# Designing a minibinder for a cupin domain

An arginine stands out in the binding site of this target, a bacterial Cupin type-1 domain-containing protein. It sits on a strand and pairs with a binder aspartate that also lies close to target glutamates.

Target sequence: MMMVLLGAVAAATTLAAQGDARAPGTYMSAAQIRAELDRSKPALGIVAGQTAQIVEAGGGRMVVRRRQAGPNNASVHEDLTEVYQFIGGGGTFVTGGTLPDEKNRTAGIKGGVSRKVQAGDFVVLPPGTPHWFSEIDGSVTYVETRFPAK

Starting binder, 74 residues: MKLEELKKYVPELAGLSNDSEVVVHSVKDNGEPYTLAIIYTPDDDEYFLLAKKGSTDFKGIDVNTAIKLIKEAQ

The two are predicted to dock like this:
Amino acid sequence: MMMVLLGAVAAATTLAAQGDARAPGTYMSAAQIRAELDRSKPALGIVAGQTAQIVEAGGGRMVVRRRQAGPNNASVHEDLTEVYQFIGGGGTFVTGGTLPDEKNRTAGIKGGVSRKVQAGDFVVLPPGTPHWFSEIDGSVTYVETRFPAK
Amino acid sequence: MKLEELKKYVPELAGLSNDSEVVVHSVKDNGEPYTLAIIYTPDDDEYFLLAKKGSTDFKGIDVNTAIKLIKEAQ
């Protein structure tokens, strides 16, 4: 019986584990992540990131985000802690400060702390911390992990 | 205006989270009045939709056009 989810089995064969075996969790290769990011294109013109979802469970979420150069929005999440781990590209990332225009978040952040970010960098955003890319150098790719506040 | 109402007019929005926020601006283009709807999703995506005032024929527009219309309305 060929009911197993699989990696290297040729053609259209699916292999599933059976019986009392525990589930294997989630795996996505770098190539699968890149393919999902590349397909993540909105039908309408928007300020948006491309996303590959890794996991959403227990109130938490982990995705890979890729943002292209151009206008982008400031964000703040009152009920979440976020962790950004940068894995590619870069830009200038602003945290803290204030949102000058809640009705047009592409107006960015006033004040705050600006940092050049690159692969390997981490940023932790407590609940209520505004964040915004004031500049993106071509593109920027990062792992975004969200935790519920408290 | 609520996201549920916009979904009736713009089927491409059907998959958007019900937690998304809609903000509406009254704007003008060449003296003609328009409604600009901005949708902010929980994933920090933005959608910009434009319709003539009183019309439900919303069409997506690019971010640079939306920014220009907002600035000119202020």

That arginine is target Arg146. The site also includes a hydrophobic strand segment at Ile46 and Val47, and a polar loop carrying Lys103 to Thr106. All structures and binding outcomes here are computed, not measured. Each round makes replacements in the parent sequence, the best binder so far, and they are carried forward only where stated.

1. D44Y and Y47M alter the binder's third strand. Asp44 forms a salt bridge with target Arg146 and hydrogen-bonds to target Ser75 and His77, while Tyr47 rests against target Leu44 and Ile46. Would this variant be expected to bind less well than the parent sequence? Prediction: Yes, far less well. No reliable bound arrangement emerges. A bulky, neutral ring may not suit the aspartate's polar niche, though either replacement could be responsible.

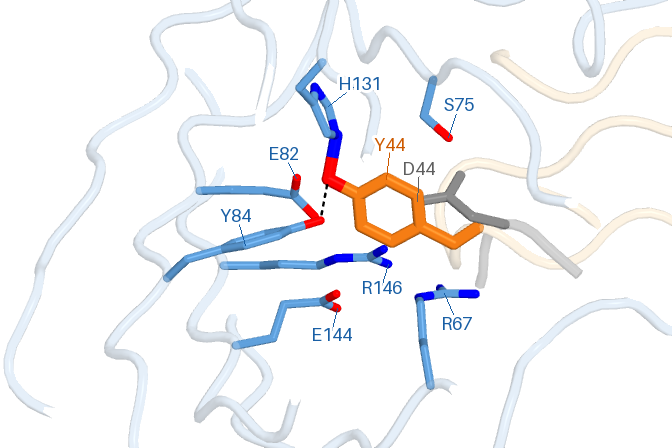
D44Y is shown near target Ser75, Glu82, Glu144 and Arg146, with the old side chain gray, the new one orange and target residues blue. Throughout, dashed lines are the polar contacts of just the one model drawn; the discussion ignores those that don't recur across predictions.

2. D43G and D44A remove neighbouring carboxylates. Binder Asp43, in a loop, pairs with target Arg61 and bonds through its backbone to target Arg65; Asp44 engages target Ser75, His77 and Arg146. What is the effect on modelled binding? Prediction: Unfavourable, as binding suffers greatly. The binder cannot be placed with confidence, plausibly because this arginine-rich patch needs negative partners.

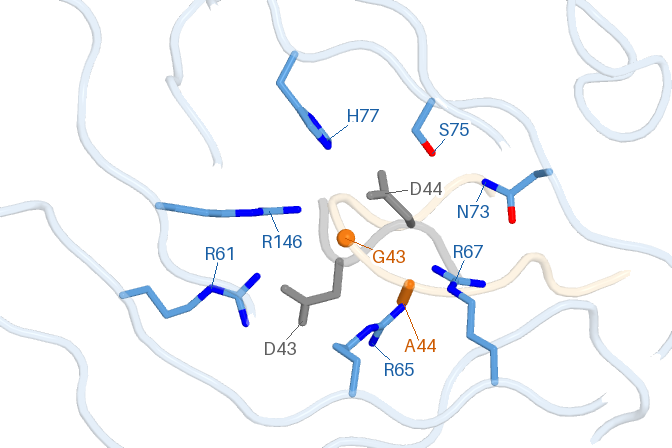
D43G and D44A are laid onto the parent's pose beside target Arg61, Arg65, His77 and Arg146.

3. K53E reverses the charge of a binder loop residue with no lasting target contact. I67Q replaces a second-helix isoleucine lying against target Pro71 and Thr106. Could you say whether the pair improves predicted affinity? Prediction: Yes, affinity improves greatly, and this becomes the parent sequence. Gln67 still touches target Thr106 and hydrogen-bonds to target Asn104. Binder Glu46 gains a bond to target Thr106, while Tyr40 loses its bond to the target's Lys103 backbone. An amide probably suits this polar loop, but the charge reversal may also contribute.

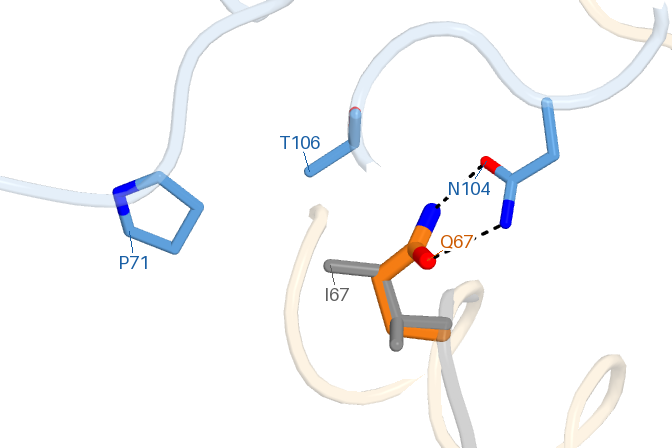
I67Q is shown with target Pro71, Asn104 and Thr106.

4. Y47W enlarges the binder ring touching target Ile46, and Q67Y replaces the amide that meets target Asn104 and Thr106. Do they leave predicted affinity intact? Prediction: No, affinity drops sharply. Both new rings touch the same partners, but the hydrogen bond to Asn104 disappears. Binder Glu46 also loses its bond to target Thr106, and Ile70 parts from target Asn104. Added bulk may unsettle the fit against this loop.

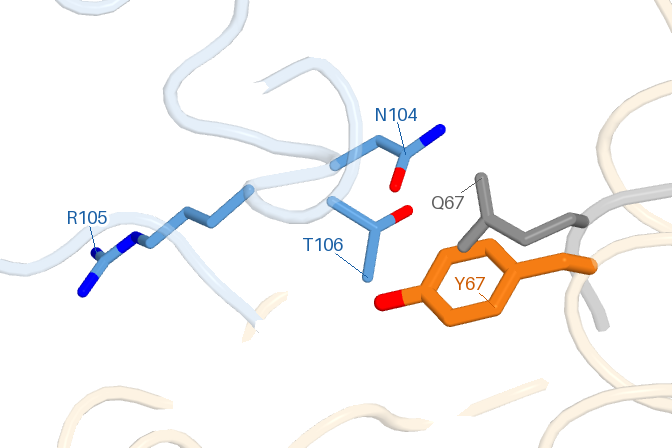
Q67Y is shown beside target Asn104, Arg105 and Thr106.

5. I38V trims a residue in the binder's second strand that only grazes target Lys103. Would the variant be expected to bind less well than the parent sequence? Prediction: Yes, much less well. Val38 has no persistent target contact, and binder Tyr40 regains its bond to the target's Lys103 backbone. The contacts do not explain so large a loss.

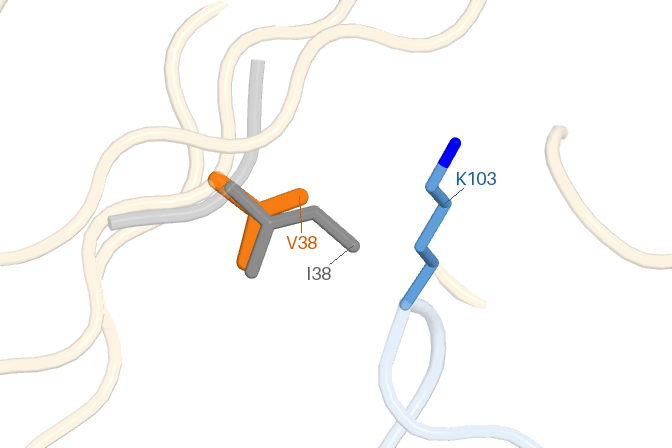
I38V is shown next to target Lys103.

6. F48S replaces a third-strand phenylalanine that leans on target Val47 and shares a backbone hydrogen bond with target Gly45. How would you characterise the effect on modelled binding? Prediction: Unfavourable, with a large loss. No dependable complex is found. Serine has the same backbone groups, so the likely cause is the missing ring, which covers Val47 and may steady the strand.

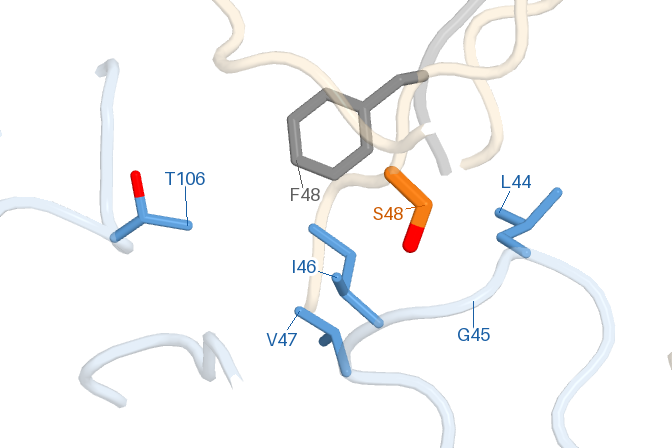
F48S is shown with target Gly45, Ile46, Val47 and Thr106.

7. D43L and D45N neutralise binder aspartates. Asp43 now pairs with target Arg61 and Arg146, while Asp45 pairs with target Arg65 and touches target Ala48. Do these replacements improve predicted affinity? Prediction: No, affinity falls steeply. The binder's position becomes uncertain. Neither leucine nor asparagine can form a salt bridge, so lost charge is a reasonable explanation, although their separate effects are unknown.

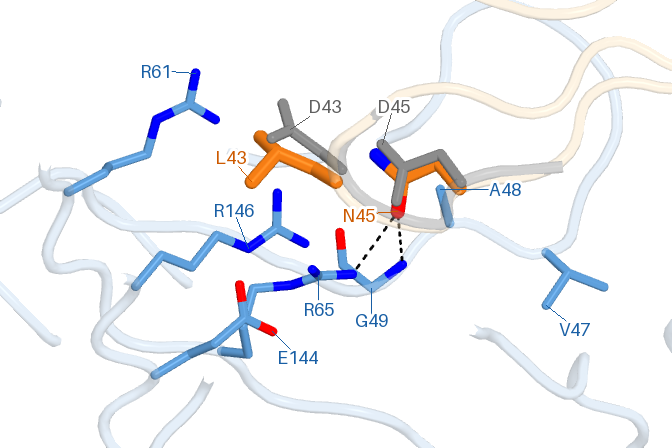
D43L and D45N are shown among target Ala48, Arg61, Arg65 and Arg146.

8. D44V changes only the binder aspartate that engages target Ser75, His77 and Arg146 and, through its backbone, target Arg67. Does predicted affinity stay intact? Prediction: No, it drops greatly. The model settles on no trustworthy placement. Valine removes a negative charge near target Glu82 and Glu144, but any relief from repulsion appears outweighed by the lost salt bridge and hydrogen bonds. This also fits the tyrosine and alanine variants.

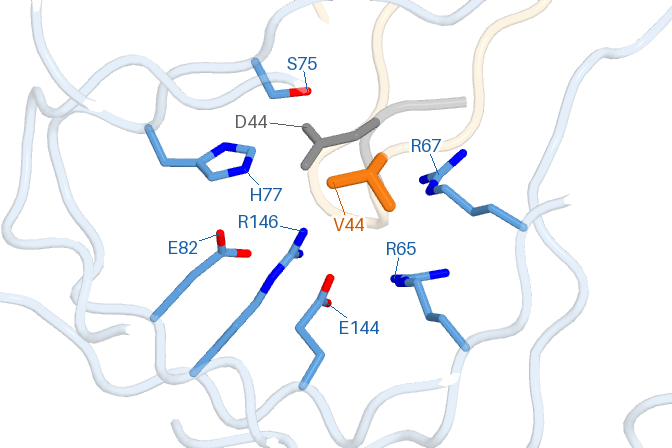
D44V is shown with target Ser75, His77, Glu82, Glu144 and Arg146.

9. P42E replaces a binder loop proline whose backbone bonds to target Arg146, and F48S again removes the ring over target Val47. Would this variant be expected to bind less well than the parent sequence? Prediction: Yes, less well. Glu42 keeps the backbone bond, but Ser48 holds neither target Gly45 nor Val47. Binder Asp43 and Asp45 gain interactions with target Arg67. The loss is milder than with F48S alone, so P42E seems to compensate partly, perhaps through added charge or loop flexibility.

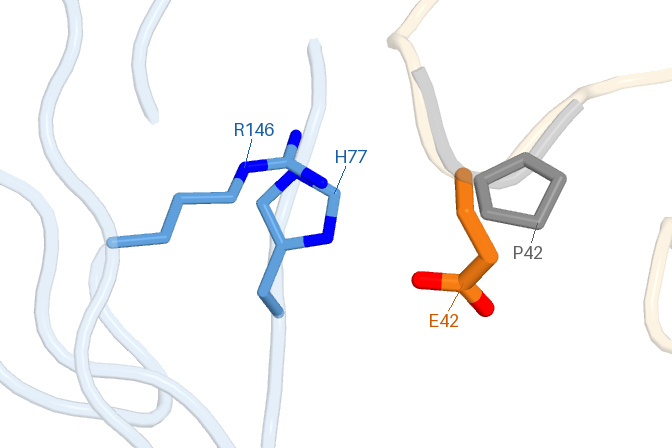
P42E is shown near target His77 and Arg146.

10. Y40D replaces a second-strand tyrosine that lies against target Arg105 and hydrogen-bonds to its backbone. What does this do to modelled binding? Prediction: The effect is strongly unfavourable. No convincing binding mode remains. Although an acid near an arginine looks attractive, aspartate probably lacks both the reach for that backbone bond and the broad surface of the ring.

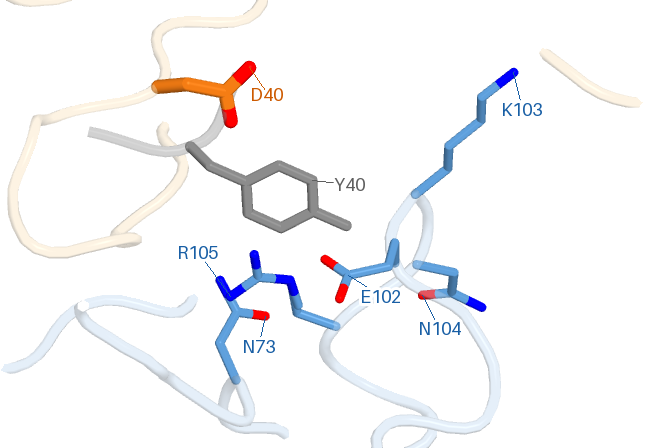
Y40D is shown with target Asn73, Lys103 and Arg105.

11. E21K and E46R make binder acids positive. Glu21, in the first strand, pairs with target Arg105. Glu46, in the third, bonds backbone to backbone with target Val47 and also meets target Asn73 and Thr106. Can you tell whether predicted affinity improves? Prediction: No, it drops heavily. The complex cannot be modelled reliably. Repulsion from the site's many basic residues is a likely cause, though neither reversal is tested alone.

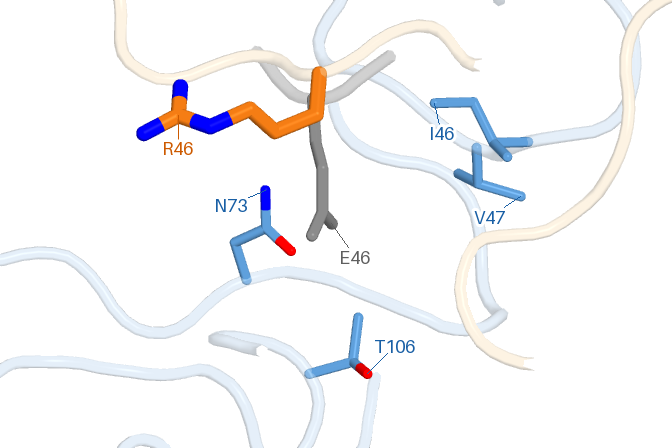
E46R is shown beside target Ile46, Val47, Asn73 and Thr106.

12. E46F puts a ring in place of the glutamate that meets target Val47, Asn73 and Thr106. Does it leave predicted affinity intact? Prediction: No, affinity drops. Phe46 touches those residues and target Asn72, but loses the backbone bond to Val47. Binder Asp45 also loses its salt bridge to target Arg65, and Gln67 its bond to target Asn104. The extra surface apparently does not make up for disturbed strand pairing.

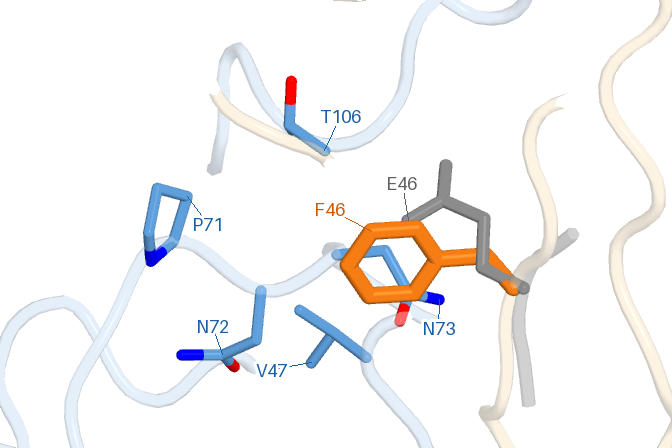
E46F is shown with target Val47, Asn72, Asn73 and Thr106.

13. D43G removes the binder carboxylate paired with target Arg61 and Arg146, and I70V shortens a second-helix residue touching target Asn104. Would you expect weaker binding than with the parent sequence? Prediction: Yes, far weaker. The bound orientation is unresolved. As in rounds 2 and 7, losing Asp43 may be costly, but each of these variants carries another replacement too.

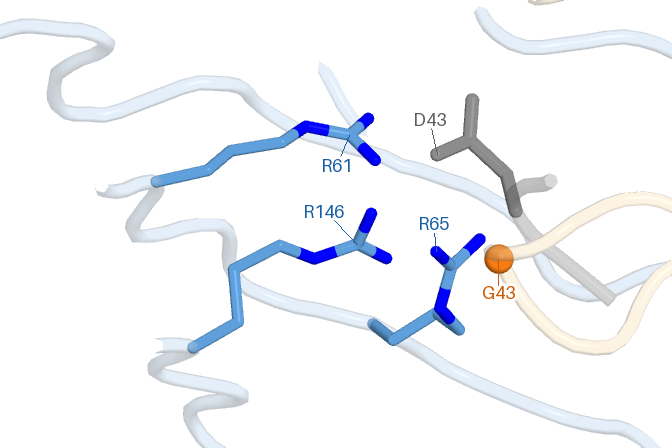
D43G is shown among target Arg61, Arg65 and Arg146.

14. Y47F removes the hydroxyl from the binder ring on target Ile46, while F48N puts an amide at the position facing target Gly45 and Val47. How does modelled binding respond? Prediction: Unfavourably, and by a wide margin. No credible docking results. Given F48S, a small polar residue at binder position 48 is the likelier cause, although Y47F cannot be cleared.

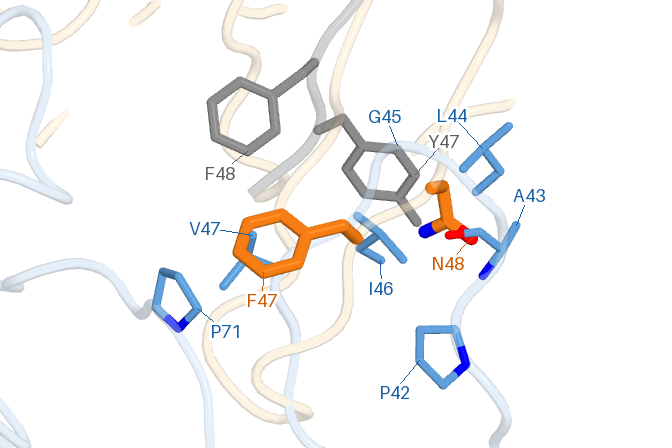
Y47F and F48N are laid onto the parent's pose near target Leu44, Gly45, Ile46 and Val47.

15. E46A reduces to a methyl group the binder side chain that contacts target Val47, Asn73 and Thr106. Could you say whether it improves predicted affinity? Prediction: Yes, affinity improves, and this becomes the parent sequence. Unlike Phe46, Ala46 keeps the backbone bond to target Val47. Binder Tyr40 now reaches target Asn73 and the Lys103 backbone, and binder Asp44 gains a hydrogen bond to target Tyr84, though Gln67 loses its bond to target Asn104. A small side chain may let its neighbours settle closer while preserving strand pairing.

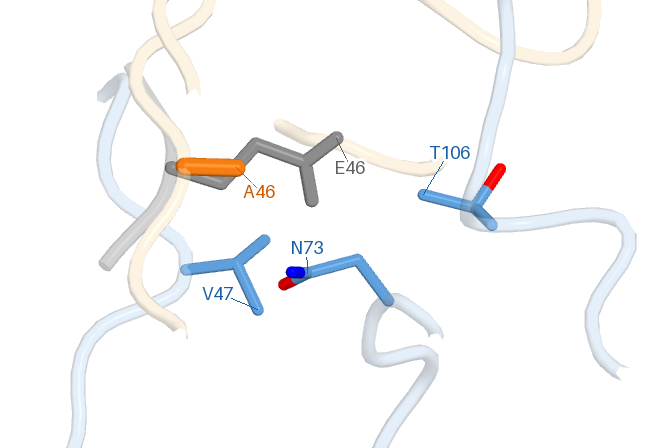
E46A is shown with target Val47, Asn73 and Thr106.

16. Q67T shortens the binder glutamine, which now rests against target Pro71 and Thr106 and hydrogen-bonds to the latter. Is predicted affinity preserved? Prediction: No, affinity drops. Thr67 keeps the hydrogen bond but loses the close packing, which suggests that length matters here as well as polarity.

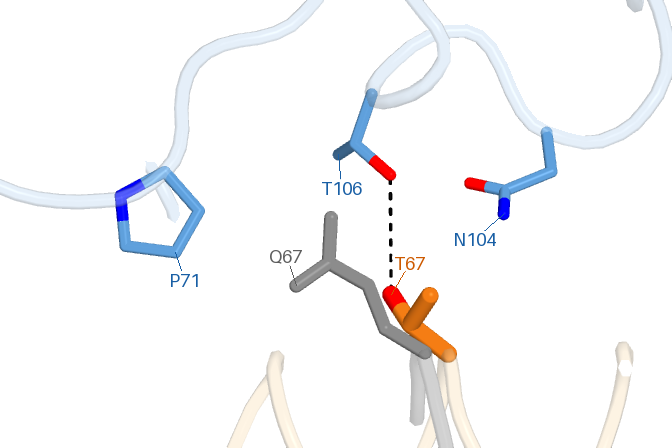
Q67T is shown beside target Pro71, Asn104 and Thr106.

17. E21Q neutralises the binder's salt-bridge partner for target Arg105, and Q67E puts a charge on the residue touching target Pro71 and Thr106. Would this variant be expected to bind less well than the parent sequence? Prediction: Yes, far less well. Gln21 only hydrogen-bonds to Arg105, and Glu67 bonds to Thr106 without the former packing. Binder Phe48 also loses its backbone bond to target Gly45. Either replacement could account for the decline.

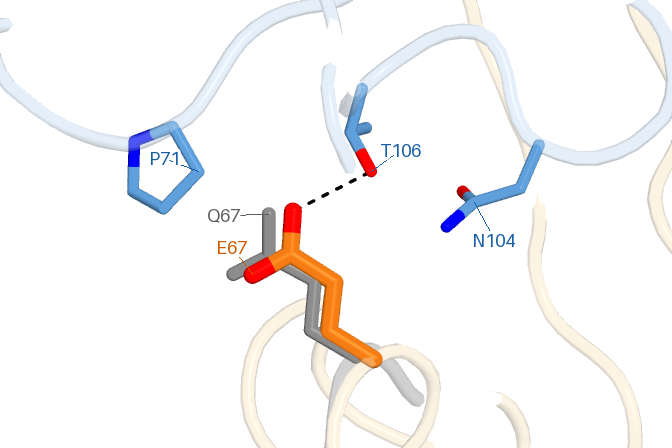
Q67E is shown near target Pro71, Asn104 and Thr106.

The best design comes from round 15. It carries E46A, K53E and I67Q, has a confidently modelled interface, and is predicted to bind far better than the starting binder.

Final sequence: MKLEELKKYVPELAGLSNDSEVVVHSVKDNGEPYTLAIIYTPDDDAYFLLAKEGSTDFKGIDVNTAQKLIKEAQ

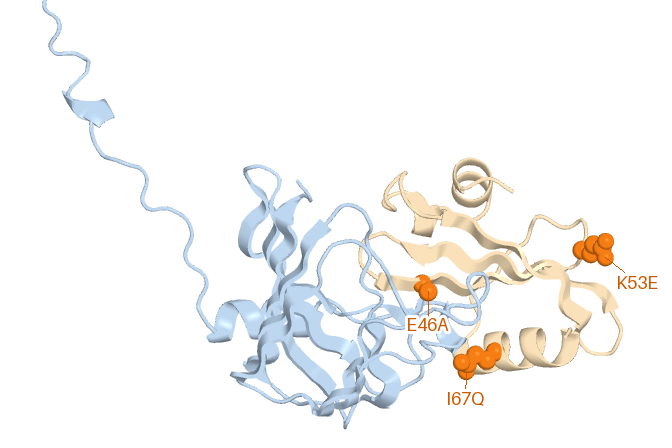
The final complex is shown with the target pale blue, the binder pale orange and the side chains that differ from the start as orange spheres.

The predictions favour a binder with aspartates at positions 43 to 45, facing target Arg61, Arg65, Arg67 and Arg146. The evidence is clearest for Asp44, which in the final model also hydrogen-bonds to target Ser75, His77, Tyr84 and His131. Along the same binder strand, they favour a small Ala46 that preserves backbone pairing and an aromatic Phe48 over target Val47.

Against the target's Lys103 to Thr106 loop, they favour keeping binder Tyr40 and Ile38, a long neutral amide at position 67 and probably an acid at 21. Glu53 is retained, but its own contribution is unknown. The predictions argue against removing or reversing the charges that face arginines, swapping the rings at 40 or 48 for small polar groups, shortening residue 67, and placing bulky rings at 46 or, less certainly, 67.